Designing an antibody Fv against Arabidopsis glutaredoxin-S7

The target is monothiol glutaredoxin-S7 from Arabidopsis thaliana. The site covers a helix near its C-terminus, the tail that follows, and neighbouring loops. Nothing here has been measured: structures and effects on binding are all computed.

Target sequence: MEKLQKMTSEKSLVIFSKNSCCMSHTIKTLFLDLGVNPTIYELDEINRGKEIEQALAQLGCSPTVPVVFIGGQLVGGANQVMSLHLNRSLIPMLKRVGALWL

Starting Fv: VH: EVQLVQSGAEVKKPGESLKISCKGSGYTFTSYWIGWVRQMPGKGLEWMGIIYPGNSRTRYSPSFQGQVTISADKSITTAYLQWSSLKASDTAMYYCARAGRGPGFEYWGQGTLVTVSS VL: DIVMTQTPLSSPVTLGQPASISCRSSQSVTELPEYIFLSWLQQRPGQPPRLLIYDGSTRYSGVPDRFSGSGAGTDFTLKISRVEAEDVGVYYCMQTNEFPITFGGGTKVEIK

A model of the two together, with the target as the first chain:
Amino acid sequence: MEKLQKMTSEKSLVIFSKNSCCMSHTIKTLFLDLGVNPTIYELDEINRGKEIEQALAQLGCSPTVPVVFIGGQLVGGANQVMSLHLNRSLIPMLKRVGALWL
Amino acid sequence: EVQLVQSGAEVKKPGESLKISCKGSGYTFTSYWIGWVRQMPGKGLEWMGIIYPGNSRTRYSPSFQGQVTISADKSITTAYLQWSSLKASDTAMYYCARAGRGPGFEYWGQGTLVTVSS
Amino acid sequence: DIVMTQTPLSSPVTLGQPASISCRSSQSVTELPEYIFLSWLQQRPGQPPRLLIYDGSTRYSGVPDRFSGSGAGTDFTLKISRVEAEDVGVYYCMQTNEFPITFGGGTKVEIK
């Protein structure tokens, strides 16, 4: 839990993903198209990826990826990110945490 | 504690090059935008541009595009502001500032006075 | 570019009396009611700028509660409820709603 808090709190936009996950690629593409450079942890490629997955599952992130944090706060998975985008809150939220400069 | 320490005052002649620095410490340098602000003598503040050292993405205010170069060296946690050919009108105080996780700039360097005179 | 206009240019104030500084933007710096991209900075004589207020009205850590920010959209106000000697300096509003980031022209607060 403290490692997860450090990973998510030091960066303005953090995505936990897997290269094998289609929805993770969709969410990464959305942020790149907005002009945002997220910090991406590919859980199927990193040391202790399973430890991090277990910590995310304790936050209720199951099935686990993608999982998005903005400004150190859990946003959720693909559905939550898309809901923010559709209600026009995503861009202001990214601007507020310094992840995006338009 | 977060600190931004800028290089010392400069006295230059028109046409000379100059590179001034802003060293960040006490935080993860690659995780925050750093910007440069000009204050001409007796005048207000002017935003010059910003850089994200994590990926070197840089944005310039239009009036400074092509006039200066903003860069960073993440191995020594240092941001730079550079002129290839100084003008007398470049005489000013230059500040670096680090973005917080909010929209404000909460940490500022002490300033670097640049004097350009013939 | 969003033009930020501050009034007054100079505000001489008797110690202990209030001061009020206005900032108007050429277009909205608020997105949805809850996202206000307006900050206030203080620059004391001979010092770098210092963040006072962000998000329109939120005081930065360590800023005395005699400073307050209010407003939305295009009209914003910084108030100092009781001016102290240490409040002498120039105050700037700053918008971060869109690039380029722009400042107001500044308001000098001084003791008369």
């Amino acid at each position: 839990m403290e490692k997860l808090q450090k990973m998510t709190s030091e960066k303005s936009l953090v995505i936990f993903s897997k290269n094998s996950c289609c929805m993770s690629h969709t969410i990464k593409t959305l942020f790149l198209d907005l002009g945002v450079n997220p910090t991406i942890y590919e859980l199927d490629e990193i040391n202790r990826g399973k430890e991090i997955e277990q910590a995310l599952a304790q936050l209720g992130c199951s099935p686990t990826v993608p999982v998005v944090f903005i400004g150190g706060q859990l946003v959720g998975g693909a559905n939550q990110v898309m809901s923010l985008h559709l209600n026009r809150s995503l861009i202001p939220m990214l601007k507020r945490v310094g992840a995006l400069w338009l | 504690e977060v600190q931004l320490v800028q290089s010392g005052a400069e006295v230059k002649k028109p046409g000379e090059s100059l590179k001034i620095s802003c060293k960040g410490s006490g935080y993860t340098f690659t995780s925050y935008w750093i910007g440069w602000v000009r204050q001409m003598p007796g005048k207000g503040l002017e935003w010059m541009g910003i850089i994200y050292p994590g990926n070197s993405r840089t944005r310039y205010s239009p009036s400074f595009q092509g006039q200066v170069t903003i860069s960073a060296d993440k191995s020594i946690t240092t941001a730079y502001l550079q002129w290839s050919s100084l003008k007398a009108s470049d005489t000013a105080m230059y500040y670096c500032a680090r973005a917080g996780r909010g929209p404000g700039f909460e940490y500022w360097g002490q300033g670097t006075l640049v004097t350009v005179s013939s | 570019d969003i033009v930020m206009t501050q009034t007054p240019l100079s505000s001489p104030v008797t110690l202990g009396q209030p001061a009020s500084i206005s900032c108007r933007s050429s277009q909205s710096v608020t997105e949805l009611p809850e996202y206000i991209f307006l900050s206030w900075l203080q620059q004391r004589p001979g010092q770098p700028p210092r963040l006072l207020i962000y998000d329109g009205s939120t005081r930065y850590s360590g800023v005395p509660d005699r400073f307050s920010g209010s407003g939305a959209g295009t009209d914003f106000t910084l108030k100092i409820s009781r001016v102290e000697a240490e409040d002498v300096g120039v105050y700037y509003c700053m918008q971060t709603n869109e690039f380029p980031i722009t400042f107001g022209g500044g308001t000098k607060v001084e003791i008369k």

Numbering runs sequentially along each chain, with no antibody scheme. At the start, target Trp101 lies against VH Trp33, Ile50 and Phe105 and VL Thr96 and Ile101. VL Tyr35 and Phe37 cover the target helix around Pro92 and Arg96.

Introduce VH G104S and you get an improvement in predicted binding. This CDR-H3 glycine has no steady contact, and the serine only grazes target Trp101. However, VH Ala99 and Pro103 now rest against Trp101, and Pro103 also meets target Lys95, so the serine may help by shaping the loop. A hydrogen bond from VH Arg101 to target Ser9 and a salt bridge from VL Asp55 to target Arg96 disappear. This variant becomes the current lead.

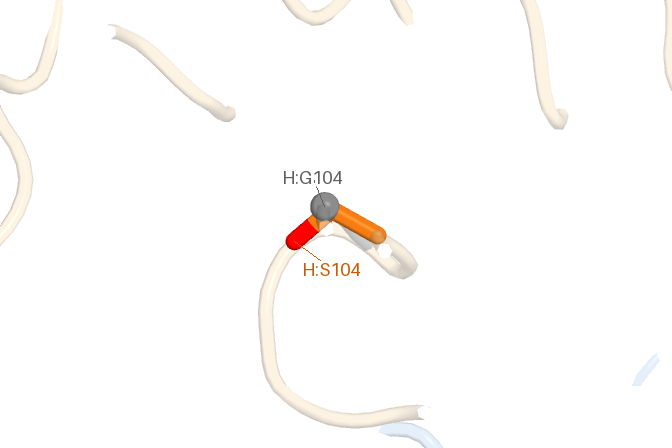
VH G104S, with no target residue near enough to draw; close-ups show old side chains in gray, new ones in orange and target residues in blue. Dashes in these pictures mark polar contacts in a single prediction; some don't hold up in repeat predictions, and the text doesn't count them.

The VH R59Y variant is predicted to perform worse than the current lead. In CDR-H2, arginine brushes target Trp101, while tyrosine brushes both Trp101 and Leu102. The ring gains no firm contact, and VL Glu31 comes away from target Pro92. Arginine stays.

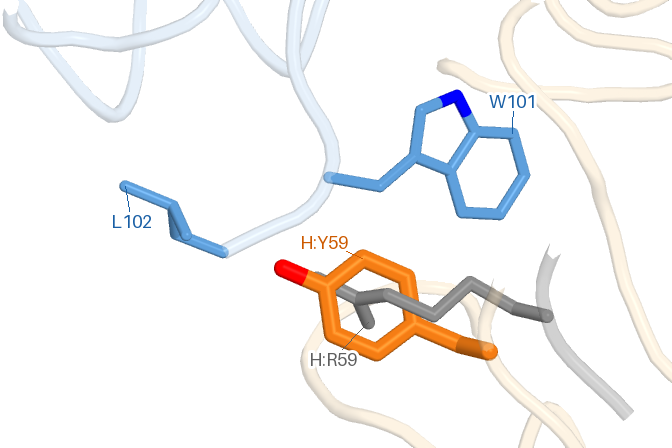
VH R59Y beside target Trp101 and Leu102.

The computed effect of VH T28E on binding is neutral. The CDR-H1 threonine lightly touches target Lys11, but glutamate forms no steady contact despite its complementary charge. A nearby lysine doesn't guarantee a salt bridge, and the substitution is dropped.

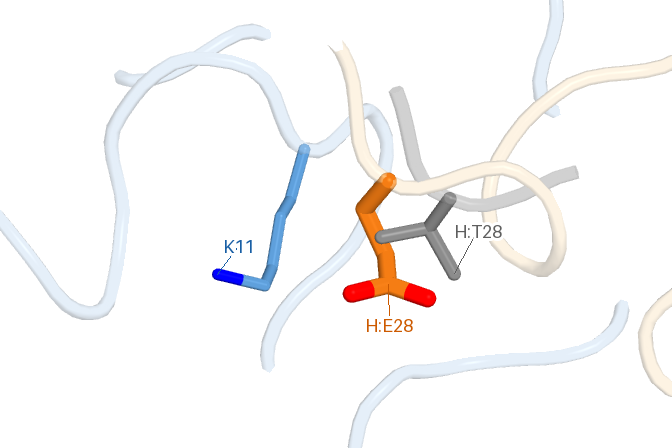
VH T28E near target Lys11.

Once VH P103V is made, the modelled interaction is undermined. The CDR-H3 proline lies against target Lys95 and Trp101, whereas the valine variant cannot be placed reliably. Valine is hydrophobic too, so proline's ring shape or backbone restraint probably matters. Proline is kept.

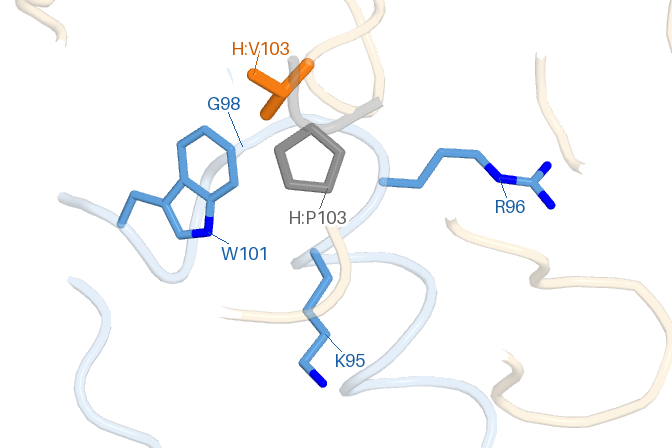
VH P103V with target Lys95, Arg96, Gly98 and Trp101.

For VH N55D, the prediction is essentially no change from the current lead. The CDR-H2 asparagine skims target Asn37, and aspartate has no lasting contact, though VH Arg57 settles against target Gly35. The substitution is not carried forward.

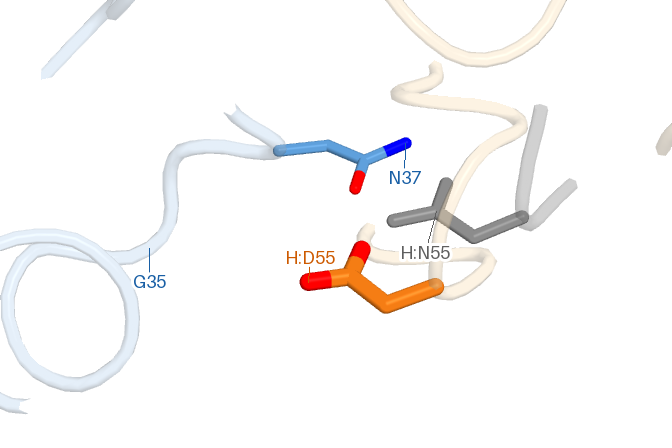
VH N55D near target Gly35 and Asn37.

Introduce VH A99G and predicted binding improves. The CDR-H3 alanine sits against target Trp101, which glycine hardly reaches, and the salt bridge from VL Glu31 to target Lys95 is lost. The contacts don't explain the gain, although extra room or backbone freedom might. The current lead now carries VH A99G+G104S.

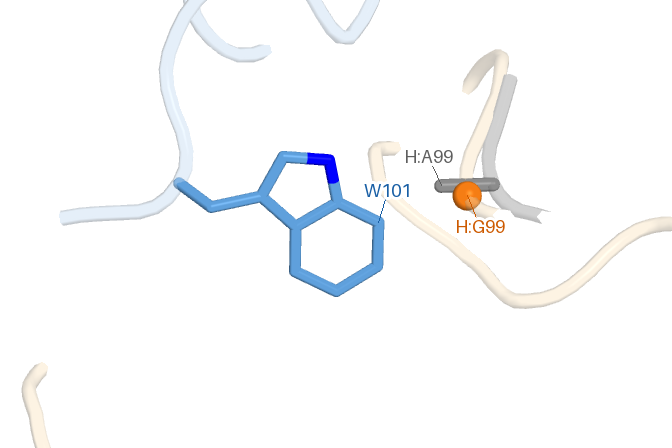
VH A99G beside target Trp101.

Against the target, the VH W33L variant is expected to do worse than the current lead. Either side chain in this CDR-H1 position contacts target Trp101, but with leucine, VH Ile50 no longer does. The smaller residue presumably supports that cluster less well. A new backbone hydrogen bond from VH Thr30 to target Asn37 and the restored VL Glu31 salt bridge don't compensate, so tryptophan stays.

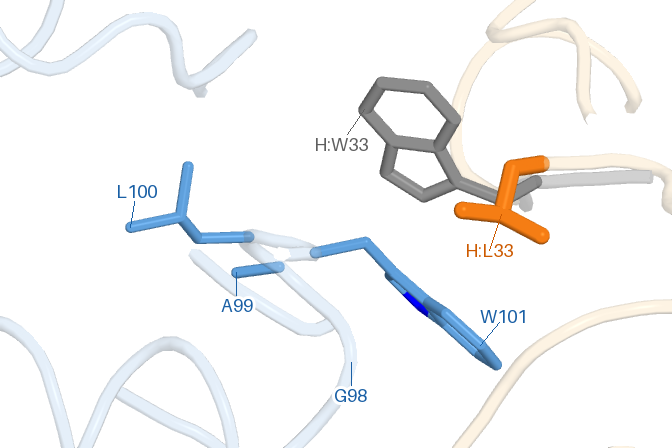
VH W33L with target Gly98, Ala99, Leu100 and Trp101.

The predicted effect of VH G102Y+S104Y is severely detrimental. In the current lead, VH Gly102 makes a backbone-to-backbone hydrogen bond with target Arg96, and VH Ser104 grazes target Trp101. With both tyrosines, no dependable binding arrangement emerges. Crowding of CDR-H3 is plausible, but neither substitution can be blamed alone. Both are discarded.

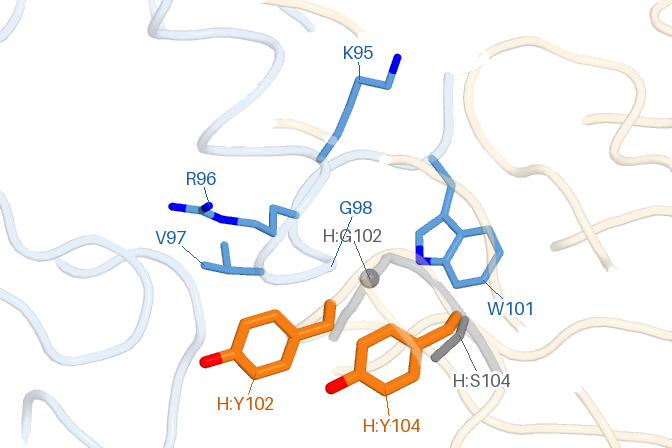
VH G102Y+S104Y laid onto the earlier design's pose, with target Lys95, Arg96, Val97, Gly98 and Trp101.

Once VL Y35H is made, the computed interaction is greatly weakened. The CDR-L1 tyrosine spreads over target Pro92, Met93 and Arg96, while the histidine variant's placement is uncertain. A smaller, more polar ring probably covers this helix face poorly. Tyrosine remains in the current lead.

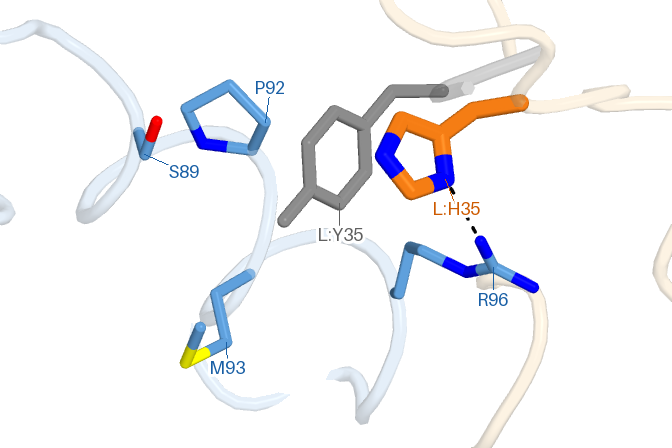
VL Y35H with target Ser89, Pro92, Met93 and Arg96.

For VL F37Q, the prediction is a large regression from the current lead. This CDR-L1 phenylalanine lies across target Pro92, Lys95 and Arg96, and the glutamine variant finds no convincing fit. Lysine and arginine have long nonpolar stems, which likely suit a ring better than a flexible amide. Phenylalanine stays.

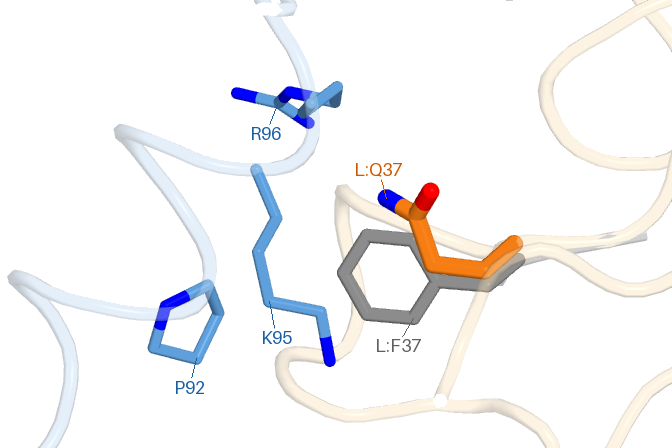
VL F37Q laid onto the earlier design's pose, with target Pro92, Lys95 and Arg96.

Introduce VH Y52Q and you get better modelled binding. At this CDR-H2 position, both residues lean on target Asn37. With glutamine, the VH Thr30 backbone gains a hydrogen bond to Asn37 and VH Asn55 gains one to the target Gly35 backbone, while VL Glu31 leaves target Pro92. The slimmer side chain may let these loops fit together better. Y52Q joins the current lead.

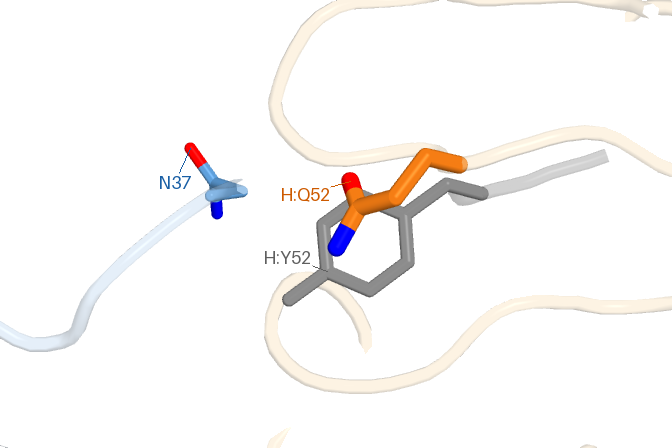
VH Y52Q beside target Asn37.

The VH R59K variant is predicted to perform on par with the current lead. Arginine by now only skims target Leu102, and lysine makes fuller contact with it. That brings no evident benefit, so arginine is retained.

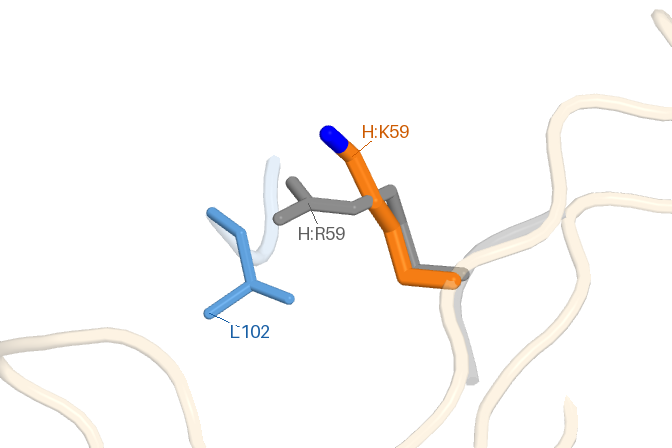
VH R59K beside target Leu102.

The computed effect of VH G100K + VL Y35F is detrimental. VH Gly100, in CDR-H3, lightly touches target Arg96, Val97, Gly98 and Trp101, whereas lysine holds no steady contact. VL Phe35 keeps the tyrosine's helix contacts and adds target Ser89. Elsewhere, VH Thr30 and Gln52 lose target Asn37, and the VH Trp33 hydrogen bond moves from target Ala99 to Gly98, although VH Arg57 and Arg101 gain bonds to the target backbone. This suggests a shifted VH, but the substitutions aren't separated, and the pair is dropped.

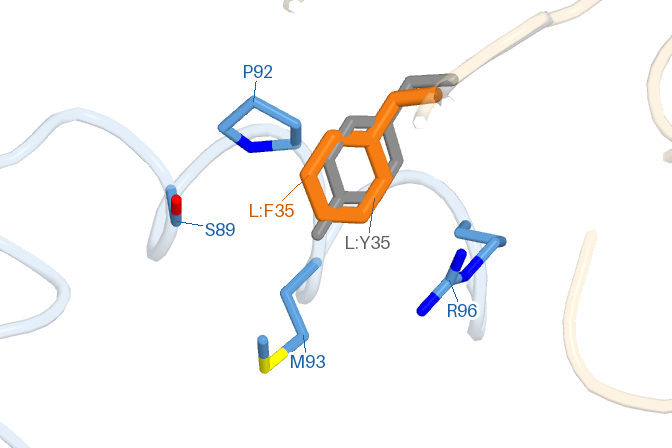
The VL Y35F part of this variant, with target Ser89, Pro92, Met93 and Arg96.

Once VH G54D+G100P is made, the predicted interaction is weakened. In CDR-H2, aspartate loses glycine's faint contact with target Asn37. Proline still brushes target Val97 and Gly98, but no longer Arg96 or Trp101. VH Thr30, Tyr32 and Trp33 lose hydrogen bonds, while VH Ser31 and Arg101 gain others and VL Glu31 returns to target Pro92. Either substitution could drive this rearrangement, and neither is kept.

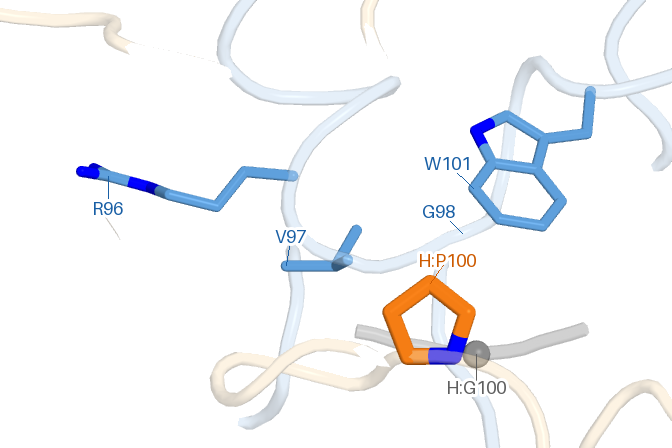
The VH G100P part of this variant, with target Arg96, Val97, Gly98 and Trp101.

For VL P33E+Y35F, the prediction is an improvement on the current lead, and both are kept. Neither proline nor glutamate at VL 33 steadily contacts the target, and VL Phe35 covers target Pro92, Met93 and Arg96 as tyrosine does. The contacts don't explain the gain. Y35F appears in both a worse and a better pair, so its own contribution is unresolved.

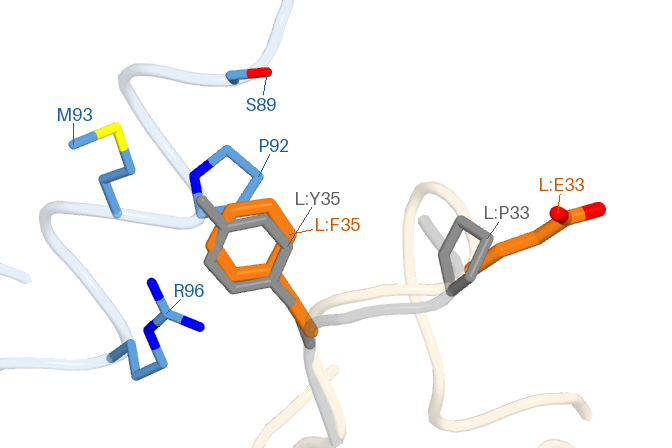
VL P33E+Y35F with target Ser89, Pro92, Met93 and Arg96.

The best design overall carries VH Y52Q+A99G+G104S and VL P33E+Y35F. It is predicted to bind far better than the start, with moderate confidence in the modelled interface.

Final Fv: VH: EVQLVQSGAEVKKPGESLKISCKGSGYTFTSYWIGWVRQMPGKGLEWMGIIQPGNSRTRYSPSFQGQVTISADKSITTAYLQWSSLKASDTAMYYCARGGRGPSFEYWGQGTLVTVSS VL: DIVMTQTPLSSPVTLGQPASISCRSSQSVTELEEFIFLSWLQQRPGQPPRLLIYDGSTRYSGVPDRFSGSGAGTDFTLKISRVEAEDVGVYYCMQTNEFPITFGGGTKVEIK

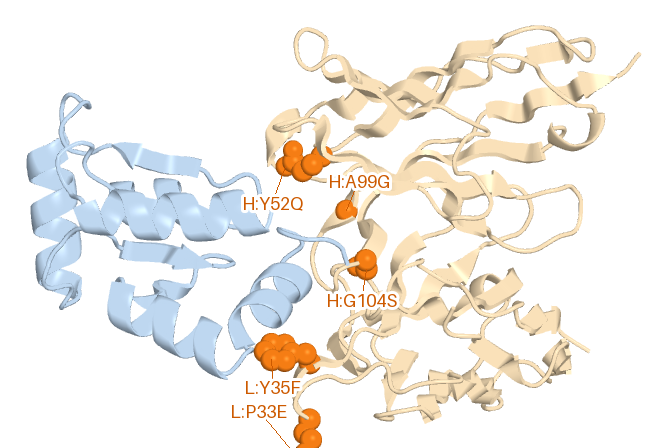
The final complex, with the target in pale blue, the Fv in pale orange and the substituted side chains as orange spheres.

The predictions favor a hydrophobic surround for target Trp101, built from VH Trp33, Ile50, Pro103 and Phe105 with VL Thr96 and Ile101. On the target helix, they favor phenylalanine at VL 37 and tyrosine or phenylalanine at VL 35. CDR-H3 does best with glycines at VH 99, 100 and 102, proline at 103 and serine at 104, though the evidence at 100 and 102 comes only from paired substitutions. Near target Gly35 and Asn37, glutamine is preferred to tyrosine at VH 52, and by the target's tail, arginine or lysine suits VH 59.

The predictions argue against shrinking VH Trp33, replacing VH Pro103, adding bulk at the small CDR-H3 positions, or putting histidine at VL 35 or glutamine at VL 37. Acidic side chains at VH 28 and 55 bring no predicted gain.